# Side-chain swaps in a minibinder against a C2 domain-containing protein

The target is a C2 domain-containing protein from Fagaceae.

Target sequence: MECKVLDITINSAKDLQDVNLFFKMKVYAAVSIQDYNLIKDDTCMQLQITPIDKDSGPNPEWNFRMKFRVDTFATQQNRLILVVELKADKKLGNKDIGEVQVPMKELLDRFGESKNEISVSYSVITPSGEPKGLLYFTYKFSSKFTVESGDMPVSAALNWK

Starting minibinder: MKVTMAELFARVIQAKYRARGEGYEKALAFVKEEYDELMSSGQPEAAAFLLRRSQFYLERARQ

Predicted complex (target, then binder):
């Protein structure tokens, strides 16, 4: 099965909904790729998180690089969705700020005409279904795996954590 | 009027958070209402998209 590597930098977000009443939000992003046609196939859910931005409240900045293994066939069938959940870190767990869902096919199609990384922004959708804030990320695709300590470049998770 | 993909994703996201916060039955009621609206406005493909993508989250909430 052919795979590509999604190389993505979660840059920043701006004007997020403030879910804390008294304290500055400490924001992080939880990033995954989901396969909506295979509900029981958890092998496509590879959660990676950014560090917490403790100082910028509703305007976090991370510039944090992540890599995902992406099934090319599933992408072209529009099965795969990039999900970026934004959360406020709190003593007793976390609170949802909102999320972005982007078809992986859209990202791959845009990249197909580019020689360089592509920078994009997407509206953040709150739990109530309202747009509030923007997420900024930069990405590229490659056919080669960049594996820091892998035995299996095709079937193994990249940078398994 | 024709719903955008951005609006469809927003409704899926809303269904996701309703399922986790208010439970399966309330999230299902929301999805059915939105589905019926899309069907009645001649957008059956959008309705199918909404239902399928929302069901992913509803089934996880039933656990």
């Amino acid at each position: 099965m052919e795979c590509k590597v999604l190389d993505i930098t979660i840059n920043s977000a701006k004007d997020l909904q403030d879910v804390n009443l008294f304290f500055k939000m400490k924001v992080y992003a939880a990033v995954s790729i989901q396969d909506y046609n295979l509900i029981k196939d958890d092998t496509c859910m590879q959660l990676q998180i950014t560090p917490i931005d403790k100082d910028s409240g509703p305007n976090p900045e991370w510039n944090f690089r992540m890599k995902f293994r992406v099934d090319t066939f599933a992408t072209q069938q529009n099965r795969l969705i990039l999900v970026v959940e934004l959360k406020a870190d709190k003593k007793l767990g976390n609170k949802d700020i909102g999320e972005v869902q982007v078809p992986m096919k859209e990202l791959l199609d845009r990249f197909g005409e580019s020689k360089n990384e592509i920078s994009v922004s997407y509206s953040v959708i709150t739990p109530s279904g309202e747009p509030k804030g923007l997420l900024y990320f930069t990405y590229k695709f490659s056919s080669k795996f960049t594996v820091e300590s892998g035995d299996m470049p095709v079937s193994a998770a990249l940078n398994w954590k | 009027m024709k719903v955008t993909m951005a609006e469809l994703f927003a409704r899926v996201i809303q269904a996701k958070y309703r399922a986790r916060g208010e439970g399966y039955e309330k999230a299902l009621a929301f999805v059915k209402e939105e589905y019926d609206e899309l069907m009645s406005s001649g957008q059956p493909e959008a309705a199918a998209f909404l239902l399928r993508r929302s069901q992913f989250y509803l089934e996880r909430a039933r656990q």

All structures and effects described here are computed predictions, and none has been confirmed by experiment.

## Helix 1 and the target's strands

The first design makes the swaps F9R and Y17G in the binder, and predicted binding is much weaker. In the starting design, which serves as the parent sequence, Phe9 rests on the target's Ile81, Gln101 and Pro103. Binder Tyr17 lies against the target's Asp96, Glu99 and Pro127 and hydrogen bonds to Glu99. Arginine puts a charge on a largely nonpolar patch, while glycine removes a ring and favors a helix poorly. Either could explain why the model finds no reliable placement for the binder.

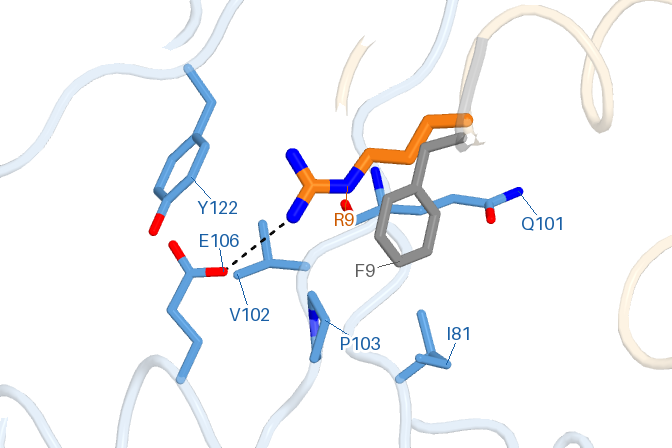
F9R beside target Ile81, Gln101 and Pro103, with the old side chain in gray, the new one in orange and target residues in blue. The close-ups each come from a single predicted structure, whose polar contacts are dashed; the description keeps to bonds found in a majority of the models.

With A10L and R60S, the binder is far less likely to bind, by the model. Its Ala10 sits against the target's Ile125, while its Arg60, on helix 3, only grazes target Asp42. Leucine may be too bulky for a space that suits a methyl group, but the modelled complex is too uncertain to confirm a clash.

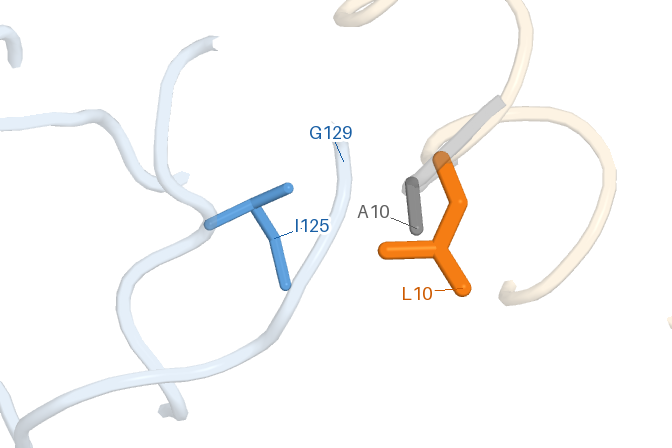
A10L with target Ile125 and Gly129.

## The acidic patch and the supporting helices

Pairing R20L with R60M has a negative predicted effect. The binder's Arg20 and Arg60 only brush the target's Glu85 and Asp42, respectively, and neither replacement keeps a consistent contact. Both swaps remove a positive charge near an acidic residue, so some longer-range attraction may be lost.

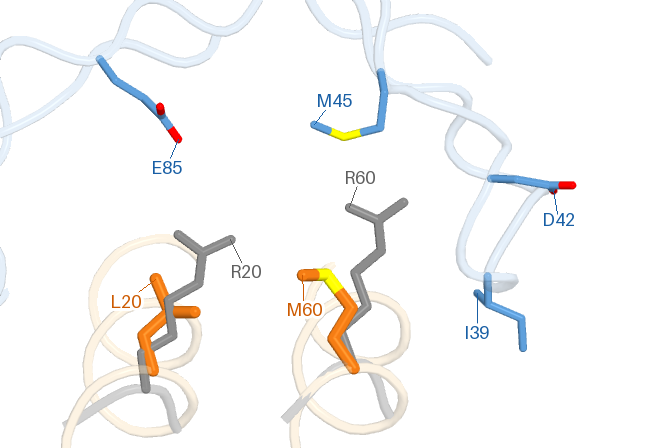
R20L and R60M with target Ile39, Asp42, Met45 and Glu85.

A design carrying Y17N and R52T is expected to be a much weaker binder, and its position on the target is unresolved. Asparagine can form hydrogen bonds, but it is probably too short to cover target Asp96, Glu99 and Pro127 as the binder's Tyr17 does. Binder Arg52 has only a marginal contact with target Asn37, which makes the lost ring the likelier cause.

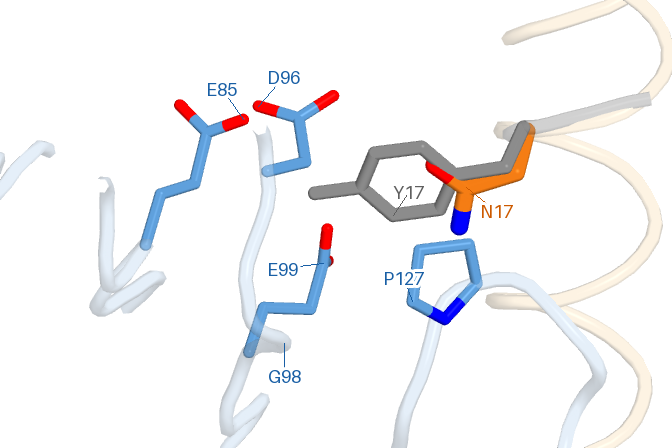
Y17N with target Asp96, Glu99 and Pro127.

The swaps F30Y, in helix 2, and L50F, in helix 3, make predicted binding far weaker. Neither binder position touches the target consistently, before or after. Binder Tyr17 even gains contacts with target Gly98 and Thr126, including a hydrogen bond to the Gly98 backbone, so the contacts do not explain the loss. The larger side chains may disturb the binder's own packing.

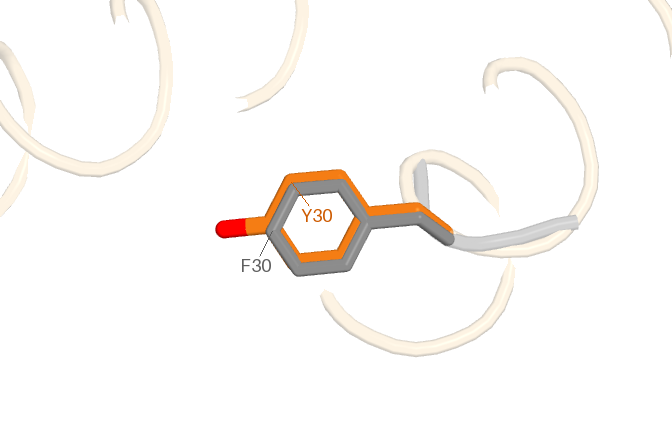
F30Y, with no target residue close enough to be drawn.

Combining Y17Q and R20E gives a strongly negative predicted effect, with no dependable model of the complex. Glutamine reaches farther than asparagine but still lacks the flat ring that the binder's Tyr17 lays against the target. Glutamate at binder position 20 also brings a negative charge toward target Glu85, where repulsion is plausible.

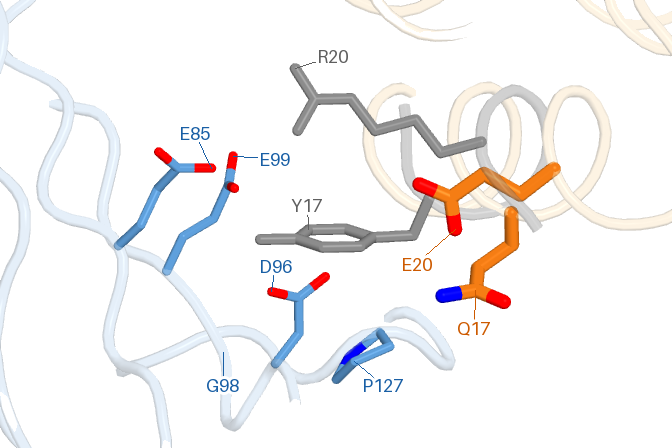
Y17Q and R20E with target Glu85, Asp96, Glu99 and Pro127.

With F9Y and R52P, the binder is predicted to bind more tightly, and this design becomes the parent sequence. Its Tyr9 covers the same target residues as Phe9 did, Ile81, Gln101 and Pro103, and adds a hydroxyl that could suit a partly exposed site. Its Pro52 gives up the faint contact with target Asn37. Proline usually strains the middle of a helix, and these contacts do not reveal which swap helps.

Elsewhere in this model, binder Arg20 forms salt bridges with target Glu85 and Asp96, close to the like charge of target Lys87. Binder Phe56, which starts out against target Tyr36 and Ile39, has no lasting contact here.

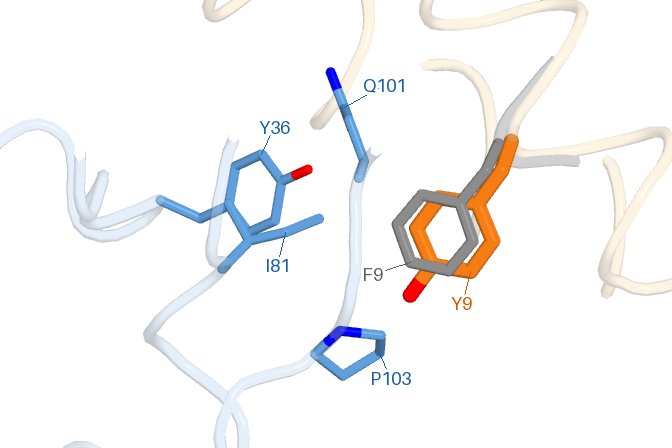
F9Y with target Tyr36, Ile81, Gln101 and Pro103.

## Binder Lys16 and its neighbors

Adding K16H and R20Y to the new parent sequence makes the design much less likely to bind, by the model. The binder's Lys16 forms salt bridges with target Glu85 and Glu99, next to those made by its Arg20. Histidine is mostly uncharged at neutral pH and tyrosine is neutral, so the acidic patch probably loses its partners. No convincing bound arrangement emerges.

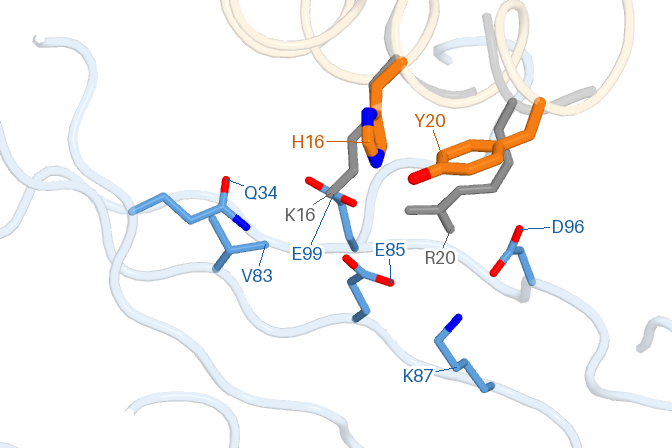
K16H and R20Y, laid onto the parent's pose, with target Glu85, Lys87, Asp96 and Glu99.

For I13A with K16L, predicted binding is far weaker and the binder's placement is uncertain. In the parent sequence, Ile13 nestles against the target's Glu99, Gln101 and Ile125. Alanine would leave much of that space empty, and leucine cannot replace the salt bridges of binder Lys16. Either loss could be enough.

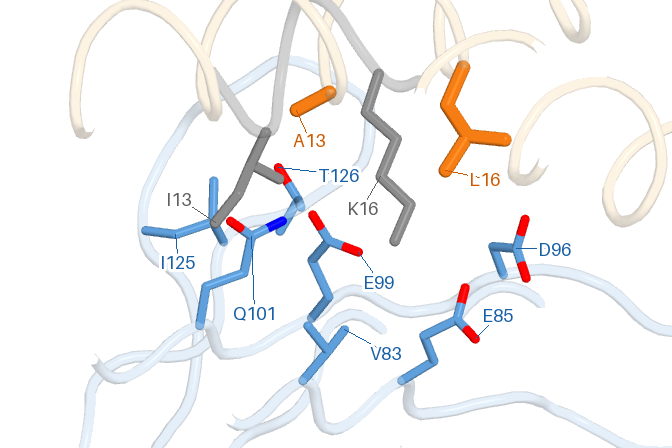
I13A and K16L with target Glu85, Glu99, Gln101 and Ile125.

The predicted effect of K16Y with Q63R is also strongly negative, and the model cannot settle on a complex. Gln63, at the binder's C-terminus, has no regular partner on the target in the parent sequence. That points toward binder position 16, where tyrosine puts a bulky neutral ring in place of a flexible, charged link to target Glu85 and Glu99.

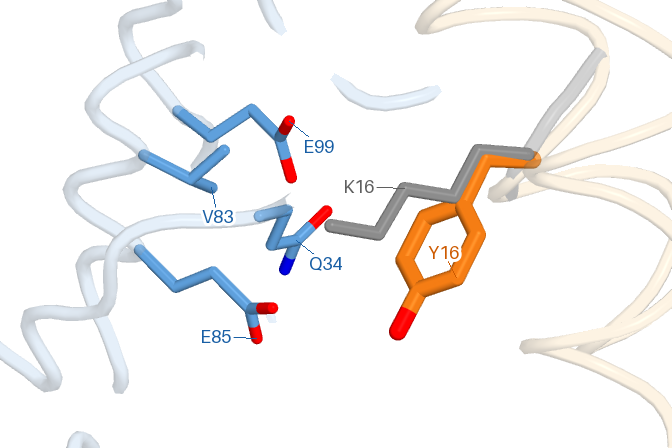
K16Y, laid onto the parent's pose, with target Gln34, Val83, Glu85 and Glu99.

## Binder Ile13 and the region around target Tyr36

The design with I13L and F56R is predicted to bind much more weakly and has no trustworthy bound structure. Leucine matches isoleucine in size but branches farther from the backbone, so it may fit differently against target Gln101 and Ile125. The other swap turns the binder's Phe56, which makes no lasting target contact in the parent sequence, into a charged residue. Their effects cannot be separated here.

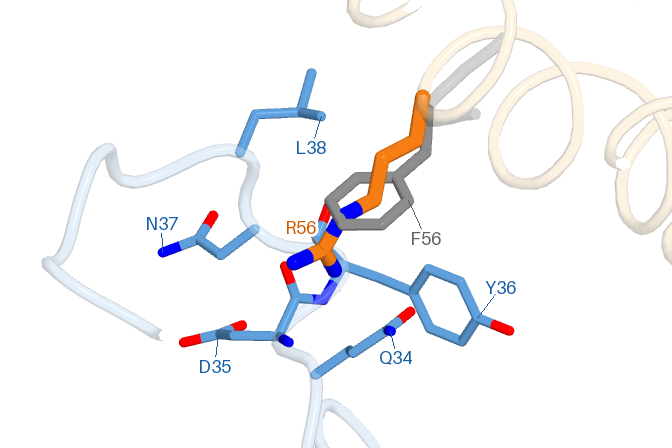
F56R, laid onto the parent's pose, with target Gln34, Asp35, Tyr36 and Leu38.

Swapping in I13N and R53G is expected to give a far weaker binder, again without a well-defined complex. Asparagine places a polar amide where the binder's Ile13 meets target Ile125. Glycine removes the side chain that binder Arg53 rests on target Tyr36 and may loosen helix 3.

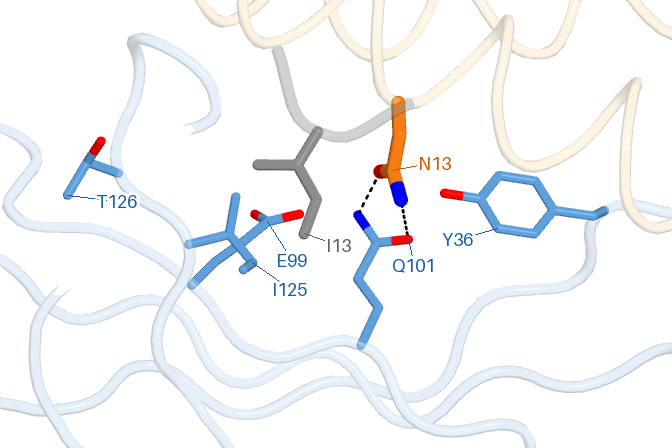
I13N with target Tyr36, Glu99, Gln101 and Ile125.

When Y9W accompanies F56R, predicted binding is much weaker. The binder's Trp9 keeps the contacts with target Ile81, Gln101 and Pro103 and also reaches Tyr36. Its Arg56 lies against target Tyr36 and hydrogen bonds to Gln34 and to the backbone of Asp35 and Leu38. These added contacts do not account for the result. The larger ring may crowd the site, or arginine may pay too much for shedding water, a reminder that new contacts need not improve a design.

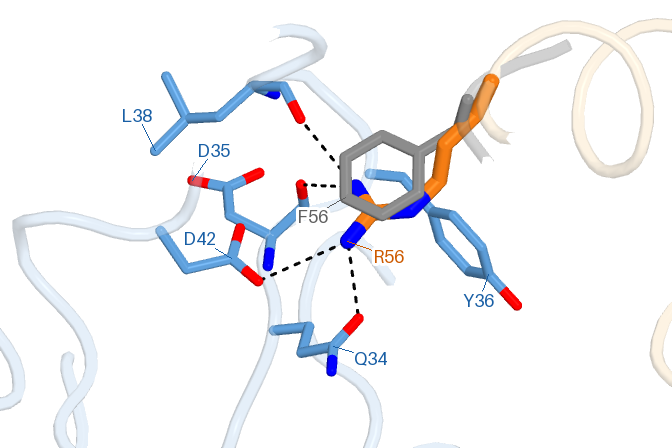
F56R with target Gln34, Asp35, Tyr36 and Leu38.

V12S together with I13H leaves the binder far less likely to bind, by the model, which cannot place it with any certainty. The binder's Val12 only skims target Gln101, whereas its Ile13 is in close contact. A flat, polar histidine ring is probably a poor match for the surface of target Ile125, though serine may also destabilize the helix.

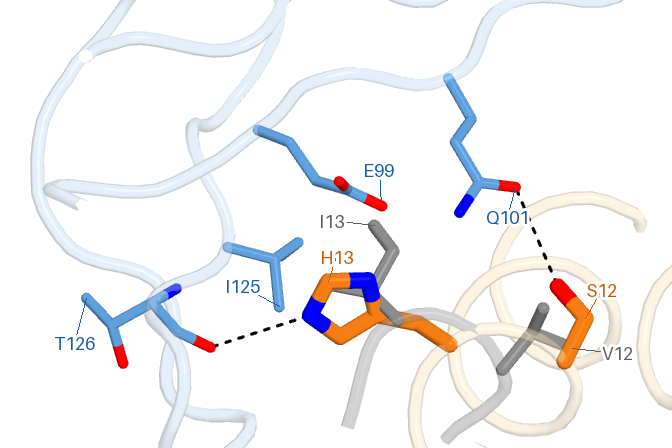
V12S and I13H with target Glu99, Gln101 and Ile125.

I13R combined with F56R has a large negative predicted effect. Arginine at binder position 13 could in principle pair with target Glu99, but it would also crowd a long, charged side chain against Ile125. The complex is unresolved here, whereas F56R alongside Y9W still yields a defined one, which suggests that replacing Ile13 adds a problem of its own.

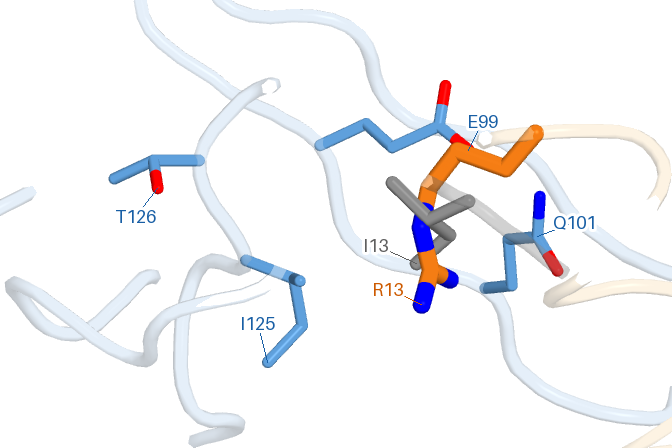
I13R with target Glu99, Gln101, Ile125 and Thr126.

## The Ser128 loop and the edges of the interface

With Q14L and R20K, the design is expected to be a much weaker binder. Leucine still touches the target's Ser128 and Gly129 but cannot make the hydrogen bond that binder Gln14 forms with the Ser128 backbone. Binder Lys20 keeps the salt bridge to target Asp96, loses the one to Glu85 and remains near Lys87. Each swap therefore gives up a polar interaction, and this design alone cannot say which matters more.

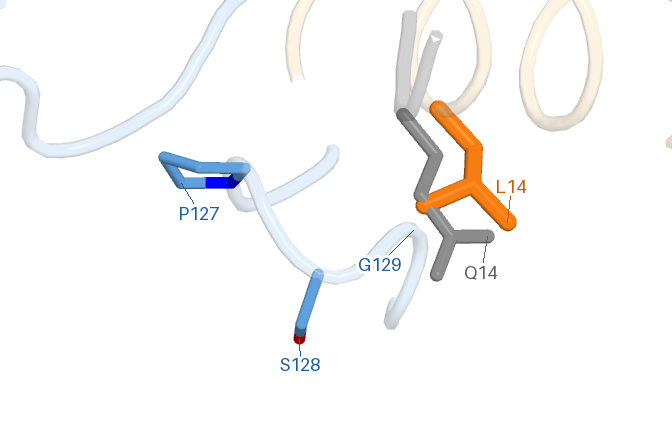
Q14L with target Pro127, Ser128 and Gly129.

Pairing R20K with R53K makes predicted binding stronger, and both swaps are kept. Binder Lys20 again pairs with target Asp96 near Lys87, and binder Lys53 rests on target Tyr36 as the arginine did. Farther along helix 3, the binder's Tyr57 now lies against target Gln101 and its Arg60 against Ile39. The shorter side chains may let that helix sit closer, though neither swap can be credited alone. Because R20K is tolerated here, Q14L is the likelier cause of the previous design's loss.

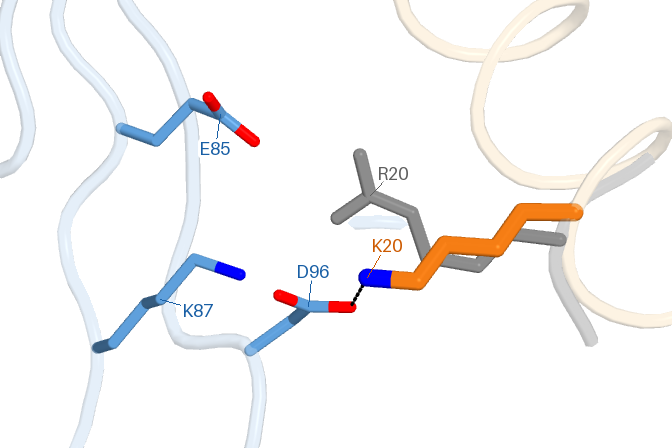
R20K with target Glu85, Lys87 and Asp96.

## What the predictions favor

The best design carries F9Y, R20K, R52P and R53K. It is predicted to bind more tightly than the starting minibinder, and the model is confident of its interface.

Final sequence: MKVTMAELYARVIQAKYRAKGEGYEKALAFVKEEYDELMSSGQPEAAAFLLPKSQFYLERARQ

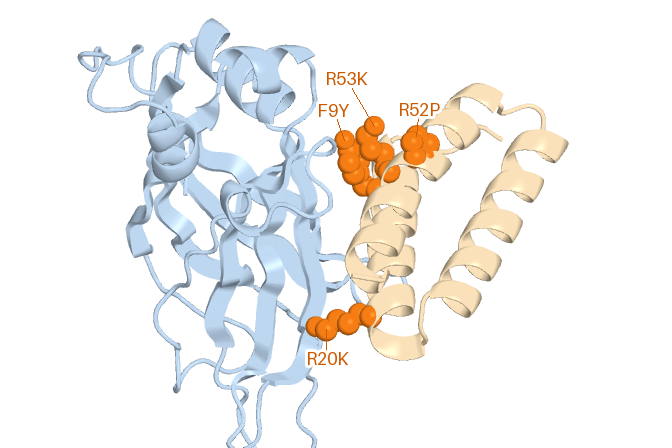
The whole final complex, with the target in pale blue, the binder in pale orange and side chains that differ from the start as orange spheres.

Since the swaps all come in pairs, preferences at single positions are inferences. Binder helix 1 carries much of the interface. The predictions favor tyrosine or phenylalanine at position 9 over target Ile81 and Pro103, with a small Ala10 and a branched, nonpolar Ile13 against target Ile125. They also favor Gln14 for its hydrogen bond to the target's Ser128 backbone and the Tyr17 ring along target Asp96 to Pro127's neighboring surfaces. The acidic patch calls for positive charge: binder Lys16 for target Glu99, and lysine or arginine at position 20 for target Asp96.

On helix 3, the best design sets Lys53 and Phe56 against target Tyr36, Phe56 and Arg60 against Ile39, and Tyr57 within hydrogen-bonding reach of Gln34 and Gln101.

The predictions discourage replacing binder Ile13 or Tyr17, removing the positive charge at 16 or 20, enlarging Ala10, and placing arginine or tryptophan at 9 or arginine at 56. They also counsel against enlarging binder residues 30 and 50 together, even though neither holds a contact with the target.